The starting design is a nanobody directed against a bacterial thiamine-binding protein domain-containing protein, and it rests on a largely helical surface of that target.

Target sequence: MNVMVDLCIVPLGEGTSLSKYIAECTRILRGNGLKTTLHGFGTIIEGDWDEVFDSIKQCHLALHNELGVERITTTIKLGTRTDKAQSAEDKVNAVERLLSKP

Starting nanobody: QVQLVESGGGLVQAGGSLRLSCAASGFTISGYFMHWYRQAPGKEREWVAAINGRTGRTHYADSVKGRFTISRDNAKNTVYLQMNSLKPEDTAVYYCNVWVLGRSVPEGRYWGQGTQVTVSA

Predicted starting complex, target first:
Amino acid sequence: MNVMVDLCIVPLGEGTSLSKYIAECTRILRGNGLKTTLHGFGTIIEGDWDEVFDSIKQCHLALHNELGVERITTTIKLGTRTDKAQSAEDKVNAVERLLSKP
Amino acid sequence: QVQLVESGGGLVQAGGSLRLSCAASGFTISGYFMHWYRQAPGKEREWVAAINGRTGRTHYADSVKGRFTISRDNAKNTVYLQMNSLKPEDTAVYYCNVWVLGRSVPEGRYWGQGTQVTVSA
Repeated sequence: MNVMVDLCIVPLGEGTSLSKYIAECTRILRGNGLKTTLHGFGTIIEGDWDEVFDSIKQCHLALHNELGVERITTTIKLGTRTDKAQSAEDKVNAVERLLSKP
Repeated sequence: QVQLVESGGGLVQAGGSLRLSCAASGFTISGYFMHWYRQAPGKEREWVAAINGRTGRTHYADSVKGRFTISRDNAKNTVYLQMNSLKPEDTAVYYCNVWVLGRSVPEGRYWGQGTQVTVSA
């Protein structure tokens, strides 16, 4: 089953610069072959349900065990659908097509 | 104890082929993501390919698509990287890597010692 996830991983107590943690997570997600799109409030991840969630767990393990993060709060917004295939890009295109109607 | 042992590296001319092996012990590869990474001198370690040990689904870095094939043999607990059409830019130490998830062993990312691949012009 394919899933679309908007992922926000927040290391707590690590100061104001989180870019190194996001970069490590992005390397893990992309290294597992997942389609990833960084945006201002998170990362869009698309792929097989089991692979996406295993990869999110790997991100937590890497931050805790390799980068020394003690506490992480993660917010996940996810969607699935069974009536047709749809990507995050398809959702944007569908809205923009409606906006272009007279 | 989780252990990964790479083999099959060597010197090869550009355009040639090599097959790398990663023998795993201390866990069963069918339950995990298995990876190949490489590190050229003076560069950061870079991801090359992945295989889902459960499903057999494969993924590749753009720089190796169409030339490299990752595969597995669950009976031998071994992962392979078939490298074809090799280029001097493929010269690196190649590492096998696994993400172990579960309660029966310490969870985390484990690395092998690496095997050297040298591609001469």

Residues are numbered sequentially along each chain, not by an antibody scheme. The nanobody's CDR3 lays Trp99 on target Ile28, Gln58, Leu61 and Ala62, with Leu101 beside it. CDR2 faces the target's acidic Asp50 and Glu51, while binder Phe33, His35, Trp47 and His59 gather around target residues 31 to 33. All structures and effects described here are computed, with each design judged at its predicted interface rather than measured.

The first step mutates the nanobody's CDR3 with Trp99Phe and Leu101Phe, giving a better predicted binder. Phe99 keeps the tryptophan's packing but gives up its hydrogen bond to target Gln58. Phe101 touches target Asp54 and Lys57, as leucine did, and also reaches Gln58 and Leu61, plausibly covering the helix more fully. Both mutations enter the parent sequence, the best design so far.

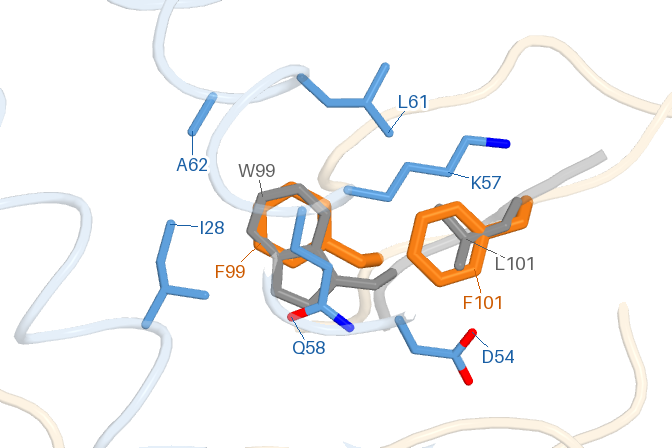
Trp99Phe and Leu101Phe near target Ile28, Lys57, Gln58 and Leu61, with old side chains gray, new ones orange and target residues blue. These views use one predicted model apiece and draw its polar contacts as dashes; the discussion ignores those that don't recur across predictions.

With Phe33Tyr in CDR1 and Phe101Tyr, the nanobody is a poorer predicted binder. The tyrosines add hydrogen bonds to target Glu51 and Asp54, respectively, but Tyr101 loses contact with target Gln58 and Leu61. New hydrogen bonds may not repay lost packing, since polar groups must shed water to form them.

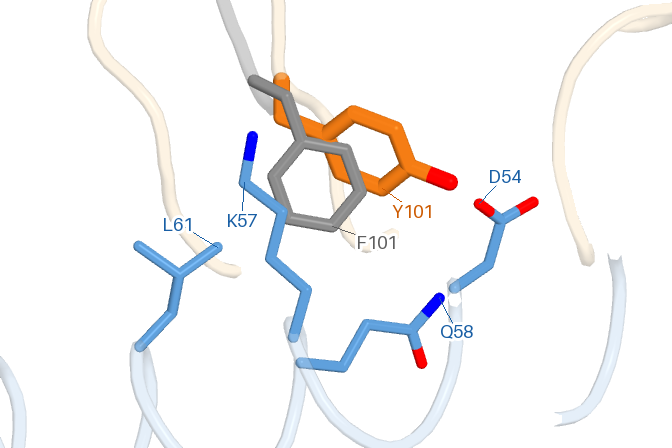
Phe101Tyr beside target Asp54, Lys57, Gln58 and Leu61.

Combining Phe33Asn, Arg54Tyr in CDR2 and Phe99Thr yields a much poorer predicted binder. The variant cannot be placed reliably on the target, so its contacts are unknown. It gives up the rings that lay on target Asn32 and Leu61, among others, and an arginine paired at this stage with target Asp48. Any of these losses could matter.

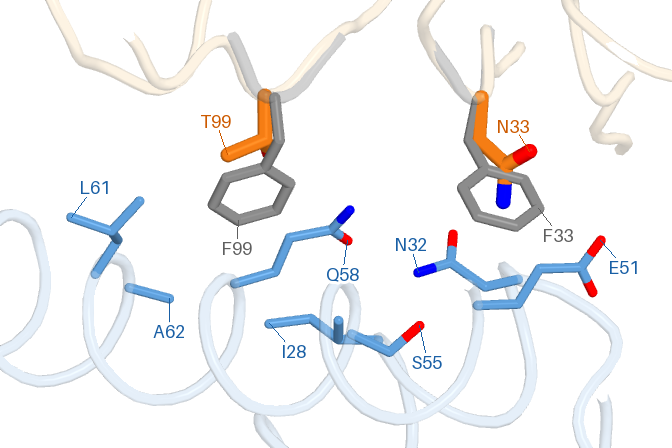
Phe99Thr and Phe33Asn, overlaid on the parent sequence's pose, near target Ile28, Asn32, Glu51 and Leu61.

Phe99Trp alone makes a poorer predicted binder. The hydrogen bond to target Gln58 returns and the ring touches the same residues, but binder Arg109 no longer packs against target Glu66. This isolates a preference for Phe99, perhaps because the smaller ring lets its neighbors settle more closely.

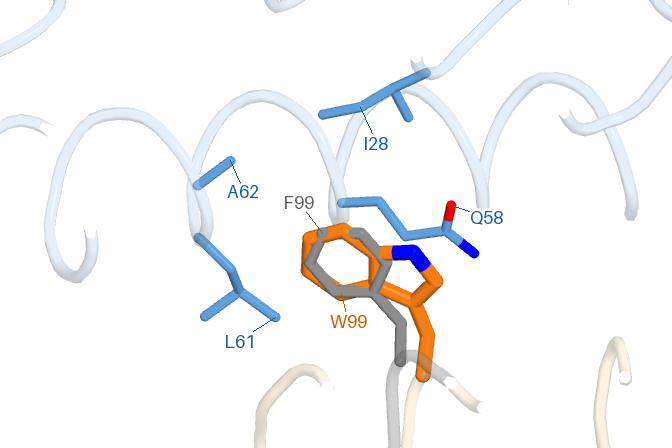
Phe99Trp among target Ile28, Gln58, Leu61 and Ala62.

Next come Gly31Ser in CDR1 and Asn52Tyr in CDR2, which produce a better predicted binder. Binder position 31 has no lasting contact before or after. Tyr52 trades asparagine's hydrogen bond with target Glu51 for one with Asp54, and lies against Asp50, Glu51 and Asp54. That broader coverage may help, although binder Glu107 loses its salt bridge to target Lys57. The parent sequence takes both mutations.

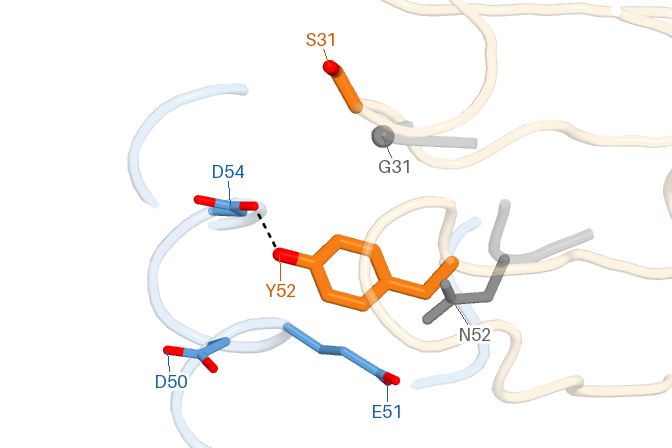
Asn52Tyr and Gly31Ser with target Asp50, Glu51 and Asp54.

A better predicted binder also results from Tyr32Leu in CDR1, which is carried forward. Neither side chain touches the target consistently, so direct contacts do not explain the gain. The effect may be indirect: binder Glu107 recovers its salt bridge to target Lys57 and forms a backbone hydrogen bond with Asn65.

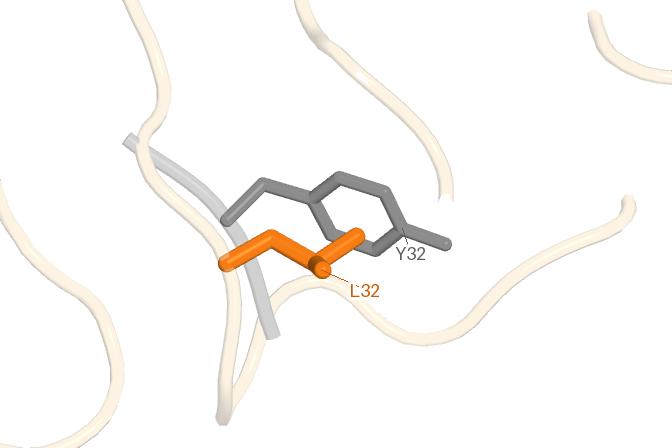
Tyr32Leu, with no target residue near enough to draw.

Tyr52Asn and Gly53Val in CDR2, together with Gly108Gln in CDR3, give a better predicted binder. Asn52 swaps the tyrosine's contacts for the original hydrogen bond to target Glu51, and position 53 remains out of steady contact. Gln108 rests on target Asn65, which glycine only grazed. Meanwhile CDR1 engages: binder Ser31 hydrogen-bonds to target Asp54 and Gln58, and Leu32 packs against Asp50. No single mutation can be credited, and all three join the parent sequence.

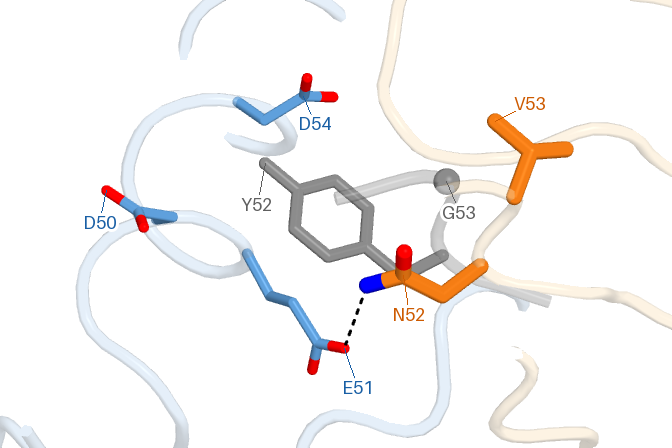
Tyr52Asn and Gly53Val near target Asp50, Glu51 and Asp54.

The variant carrying Phe101Val and Glu107Gln in CDR3 is a much poorer predicted binder. Valine retains contact with target Leu61 but not Asp54 or Lys57. Glutamine keeps the glutamate's contacts with target Leu61 and Asn65 but, being neutral, cannot form the salt bridge. Both mutations thus loosen the hold on target Lys57, a likely source of the decline.

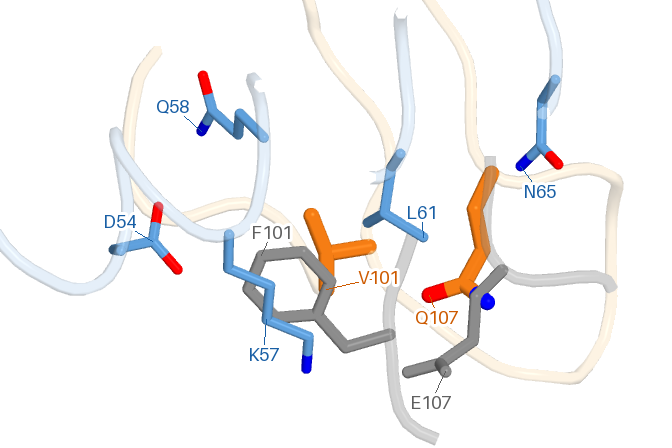
Phe101Val and Glu107Gln beside target Asp54, Lys57, Leu61 and Asn65.

Ser30Asp and Phe33Leu, both in CDR1, leave a much poorer predicted binder. Leu33 still meets target Asn32 and Glu51, but Asp30 lacks even serine's glancing contact with target Asp54, and binder Ser31 and Leu32 lose their hydrogen bonds. A new negative charge may be repelled by this acidic patch, or the missing ring may unsettle the loop.

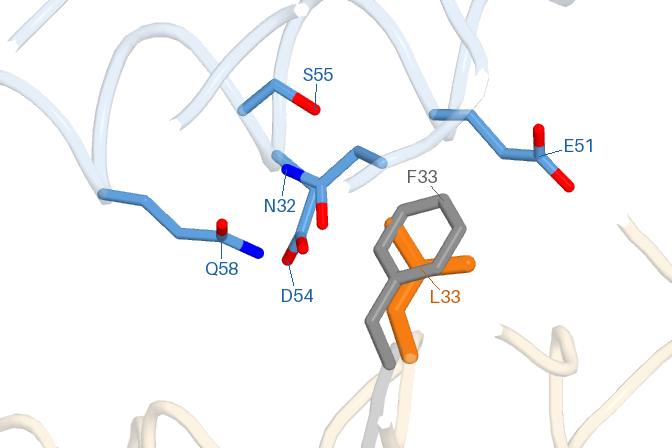
Phe33Leu near target Asn32, Glu51, Asp54 and Gln58.

On its own, Leu32Thr gives a poorer predicted binder. In the parent sequence, Leu32 now lies against target Asp50, Glu51 and Asp54, with a backbone hydrogen bond to Asp54. Threonine bonds to Asp54 but loses the packing, and binder Ser31 lets go of the target. Leucine probably helps position its neighbor, showing that even acidic residues offer carbon surfaces to pack against.

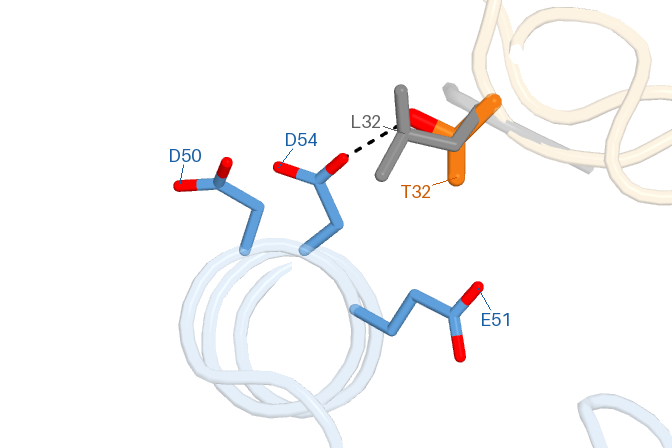
Leu32Thr beside target Asp50, Glu51 and Asp54.

After Ser31Gly, Leu32Ser and Phe101Leu, the design is a much poorer predicted binder. Both CDR1 positions disengage, Leu101 touches target Gln58 in place of Leu61, and binder Arg54 loses its salt bridge to target Asp50. The smaller side chains appear to weaken several loops' contacts at once.

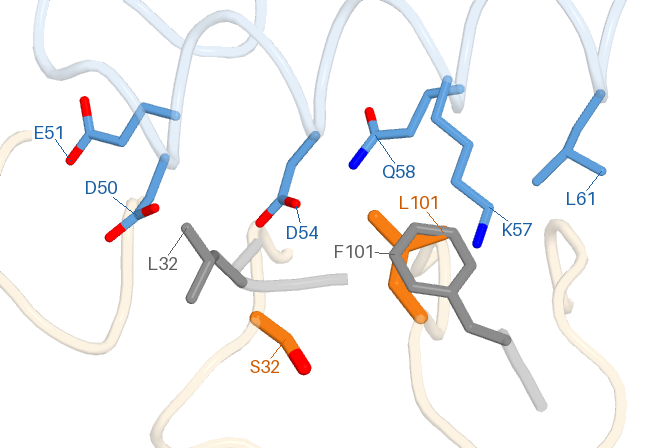
Phe101Leu and Leu32Ser with target Asp50, Asp54, Lys57 and Leu61.

Pairing Leu32Thr with Glu107Ser makes a much poorer predicted binder. Thr32 again loses the leucine's packing, while Ser107 keeps contact with target Leu61 and Asn65 but forfeits the salt bridge to Lys57. The drop exceeds that for Leu32Thr alone, suggesting that the glutamate's charge matters.

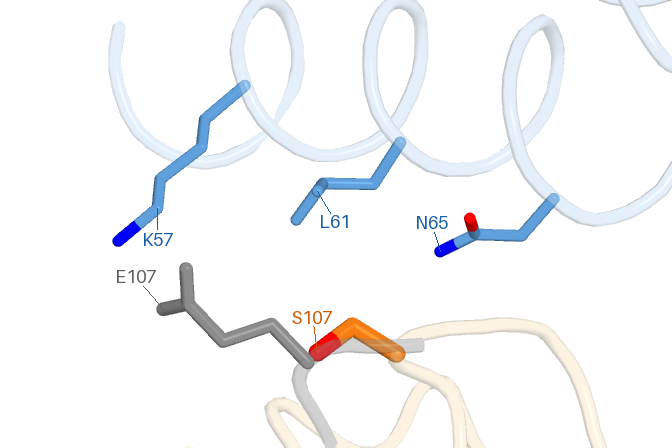
Glu107Ser near target Lys57, Leu61 and Asn65.

A much poorer predicted binder follows from the CDR1 mutations Ser31Trp and His35Gly. Tryptophan replaces the serine's hydrogen bonds with no steady contact, perhaps because it is too bulky. Glycine removes the histidine's packing on target Gly31 and Asn32 and its hydrogen bond to Asn32. Either loss could be responsible.

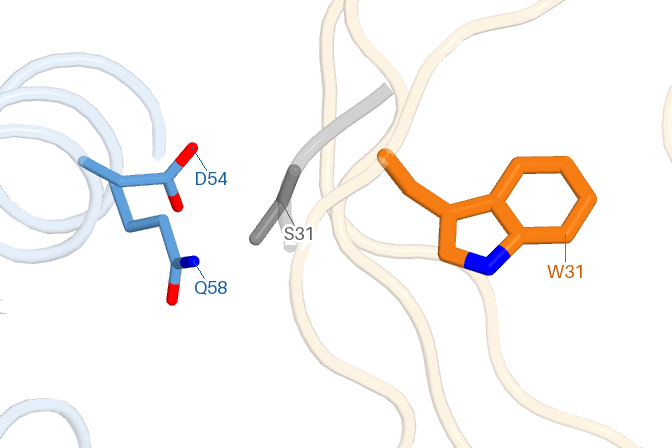
Ser31Trp beside target Asp54 and Gln58.

Leu32Gly, Phe101Leu and Gln108Gly together give a much poorer predicted binder. Gly32 leaves the acidic patch, Leu101 again misses target Leu61, and Gly108 only brushes Leu61 and Asn65. Binder Ser31 also loses its hydrogen bonds, consistent with a reliance on Leu32.

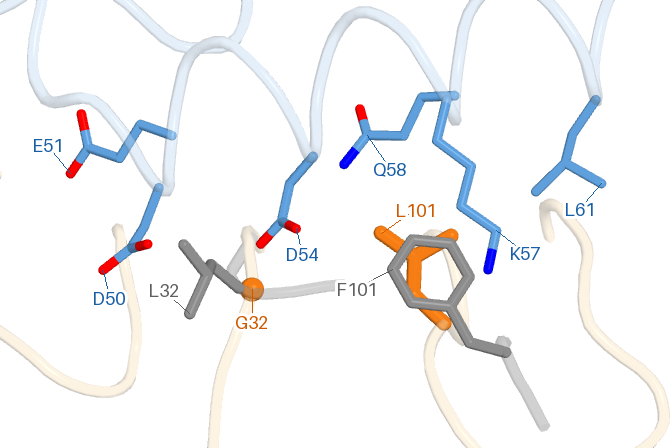
Phe101Leu and Leu32Gly with target Asp50, Glu51, Asp54 and Leu61.

With Leu32Ile and Phe33Tyr, the nanobody is a poorer predicted binder. Isoleucine keeps the contacts with target Glu51 and Asp54 but not Asp50, possibly because it branches closer to the backbone. Tyr33 adds hydrogen bonds to target Glu51 and the backbone of Asn32, yet the pair still falls short.

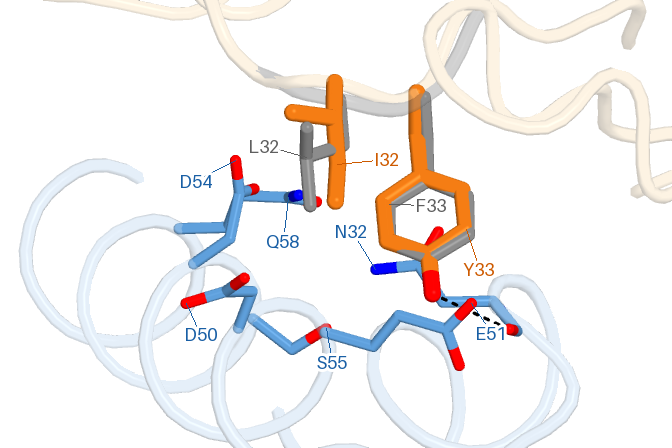
Phe33Tyr and Leu32Ile near target Asn32, Asp50, Glu51 and Asp54.

Ser31Asn with Arg109Phe in CDR3 produces a much poorer predicted binder. Asn31 does not reproduce the serine's hydrogen bonds, and binder Leu32 loses much of its contact. Phe109 packs on target Ile28 and Glu66 and makes a backbone hydrogen bond to Glu66, but the arginine's salt bridges to Glu24 and Glu66 disappear. A neutral ring probably suits these glutamates less well.

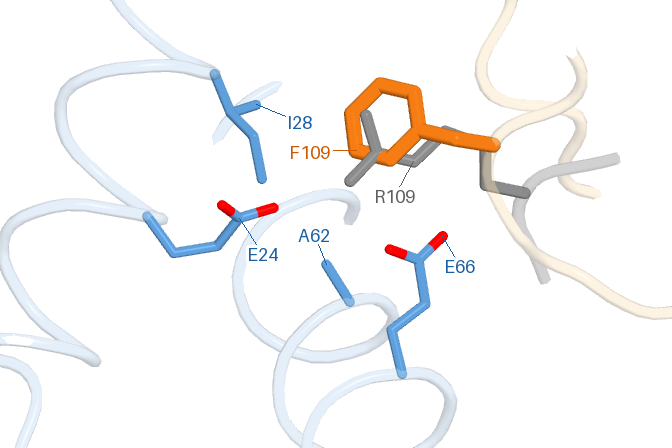
Arg109Phe among target Glu24, Ile28, Ala62 and Glu66.

The best design overall is the parent sequence from step seven, a much better predicted binder than the start, with a confidently modelled interface. It carries Gly31Ser, Tyr32Leu, Gly53Val, Trp99Phe, Leu101Phe and Gly108Gln.

Final nanobody: QVQLVESGGGLVQAGGSLRLSCAASGFTISSLFMHWYRQAPGKEREWVAAINVRTGRTHYADSVKGRFTISRDNAKNTVYLQMNSLKPEDTAVYYCNVFVFGRSVPEQRYWGQGTQVTVSA

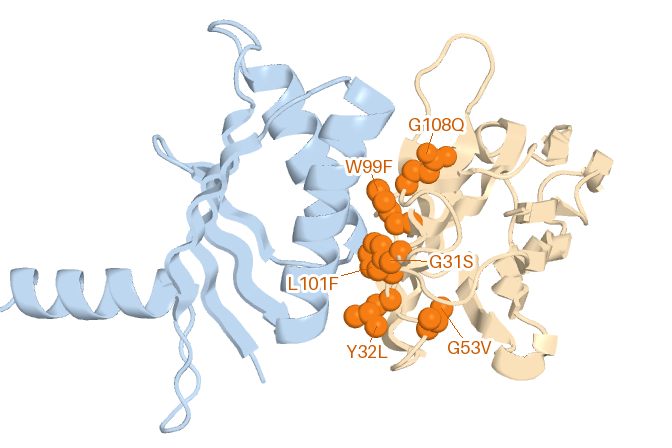
The final complex, with the target pale blue, the nanobody pale orange and side chains that differ from the start as orange spheres.

For this target, the predictions favor phenylalanines at binder positions 99 and 101, covering the helix from target Asp54 to Ala62. Beside them, they favor a small hydroxyl at binder position 31 for target Asp54 and Gln58, and leucine at 32 against the acidic patch. Binder Phe33 and His35, supported by Trp47 and His59, hold the region around target Asn32, while Asn52 bonds to target Glu51 and Gln108 rests on target Asn65. Charges are best kept complementary: binder Glu107 for target Lys57, Arg109 for target Glu24 and Glu66, and Arg54 and Arg57 for target Asp50 and Glu51.

The predictions disfavor shrinking the packing side chains, removing those charges, enlarging binder Ser31, placing an acid at binder position 30, or swapping the phenylalanines for rings that offer extra hydrogen bonds. The evidence is clearest for binder Phe99, Leu32 and Glu107; the other preferences rest on combined mutations or on modelled contacts alone.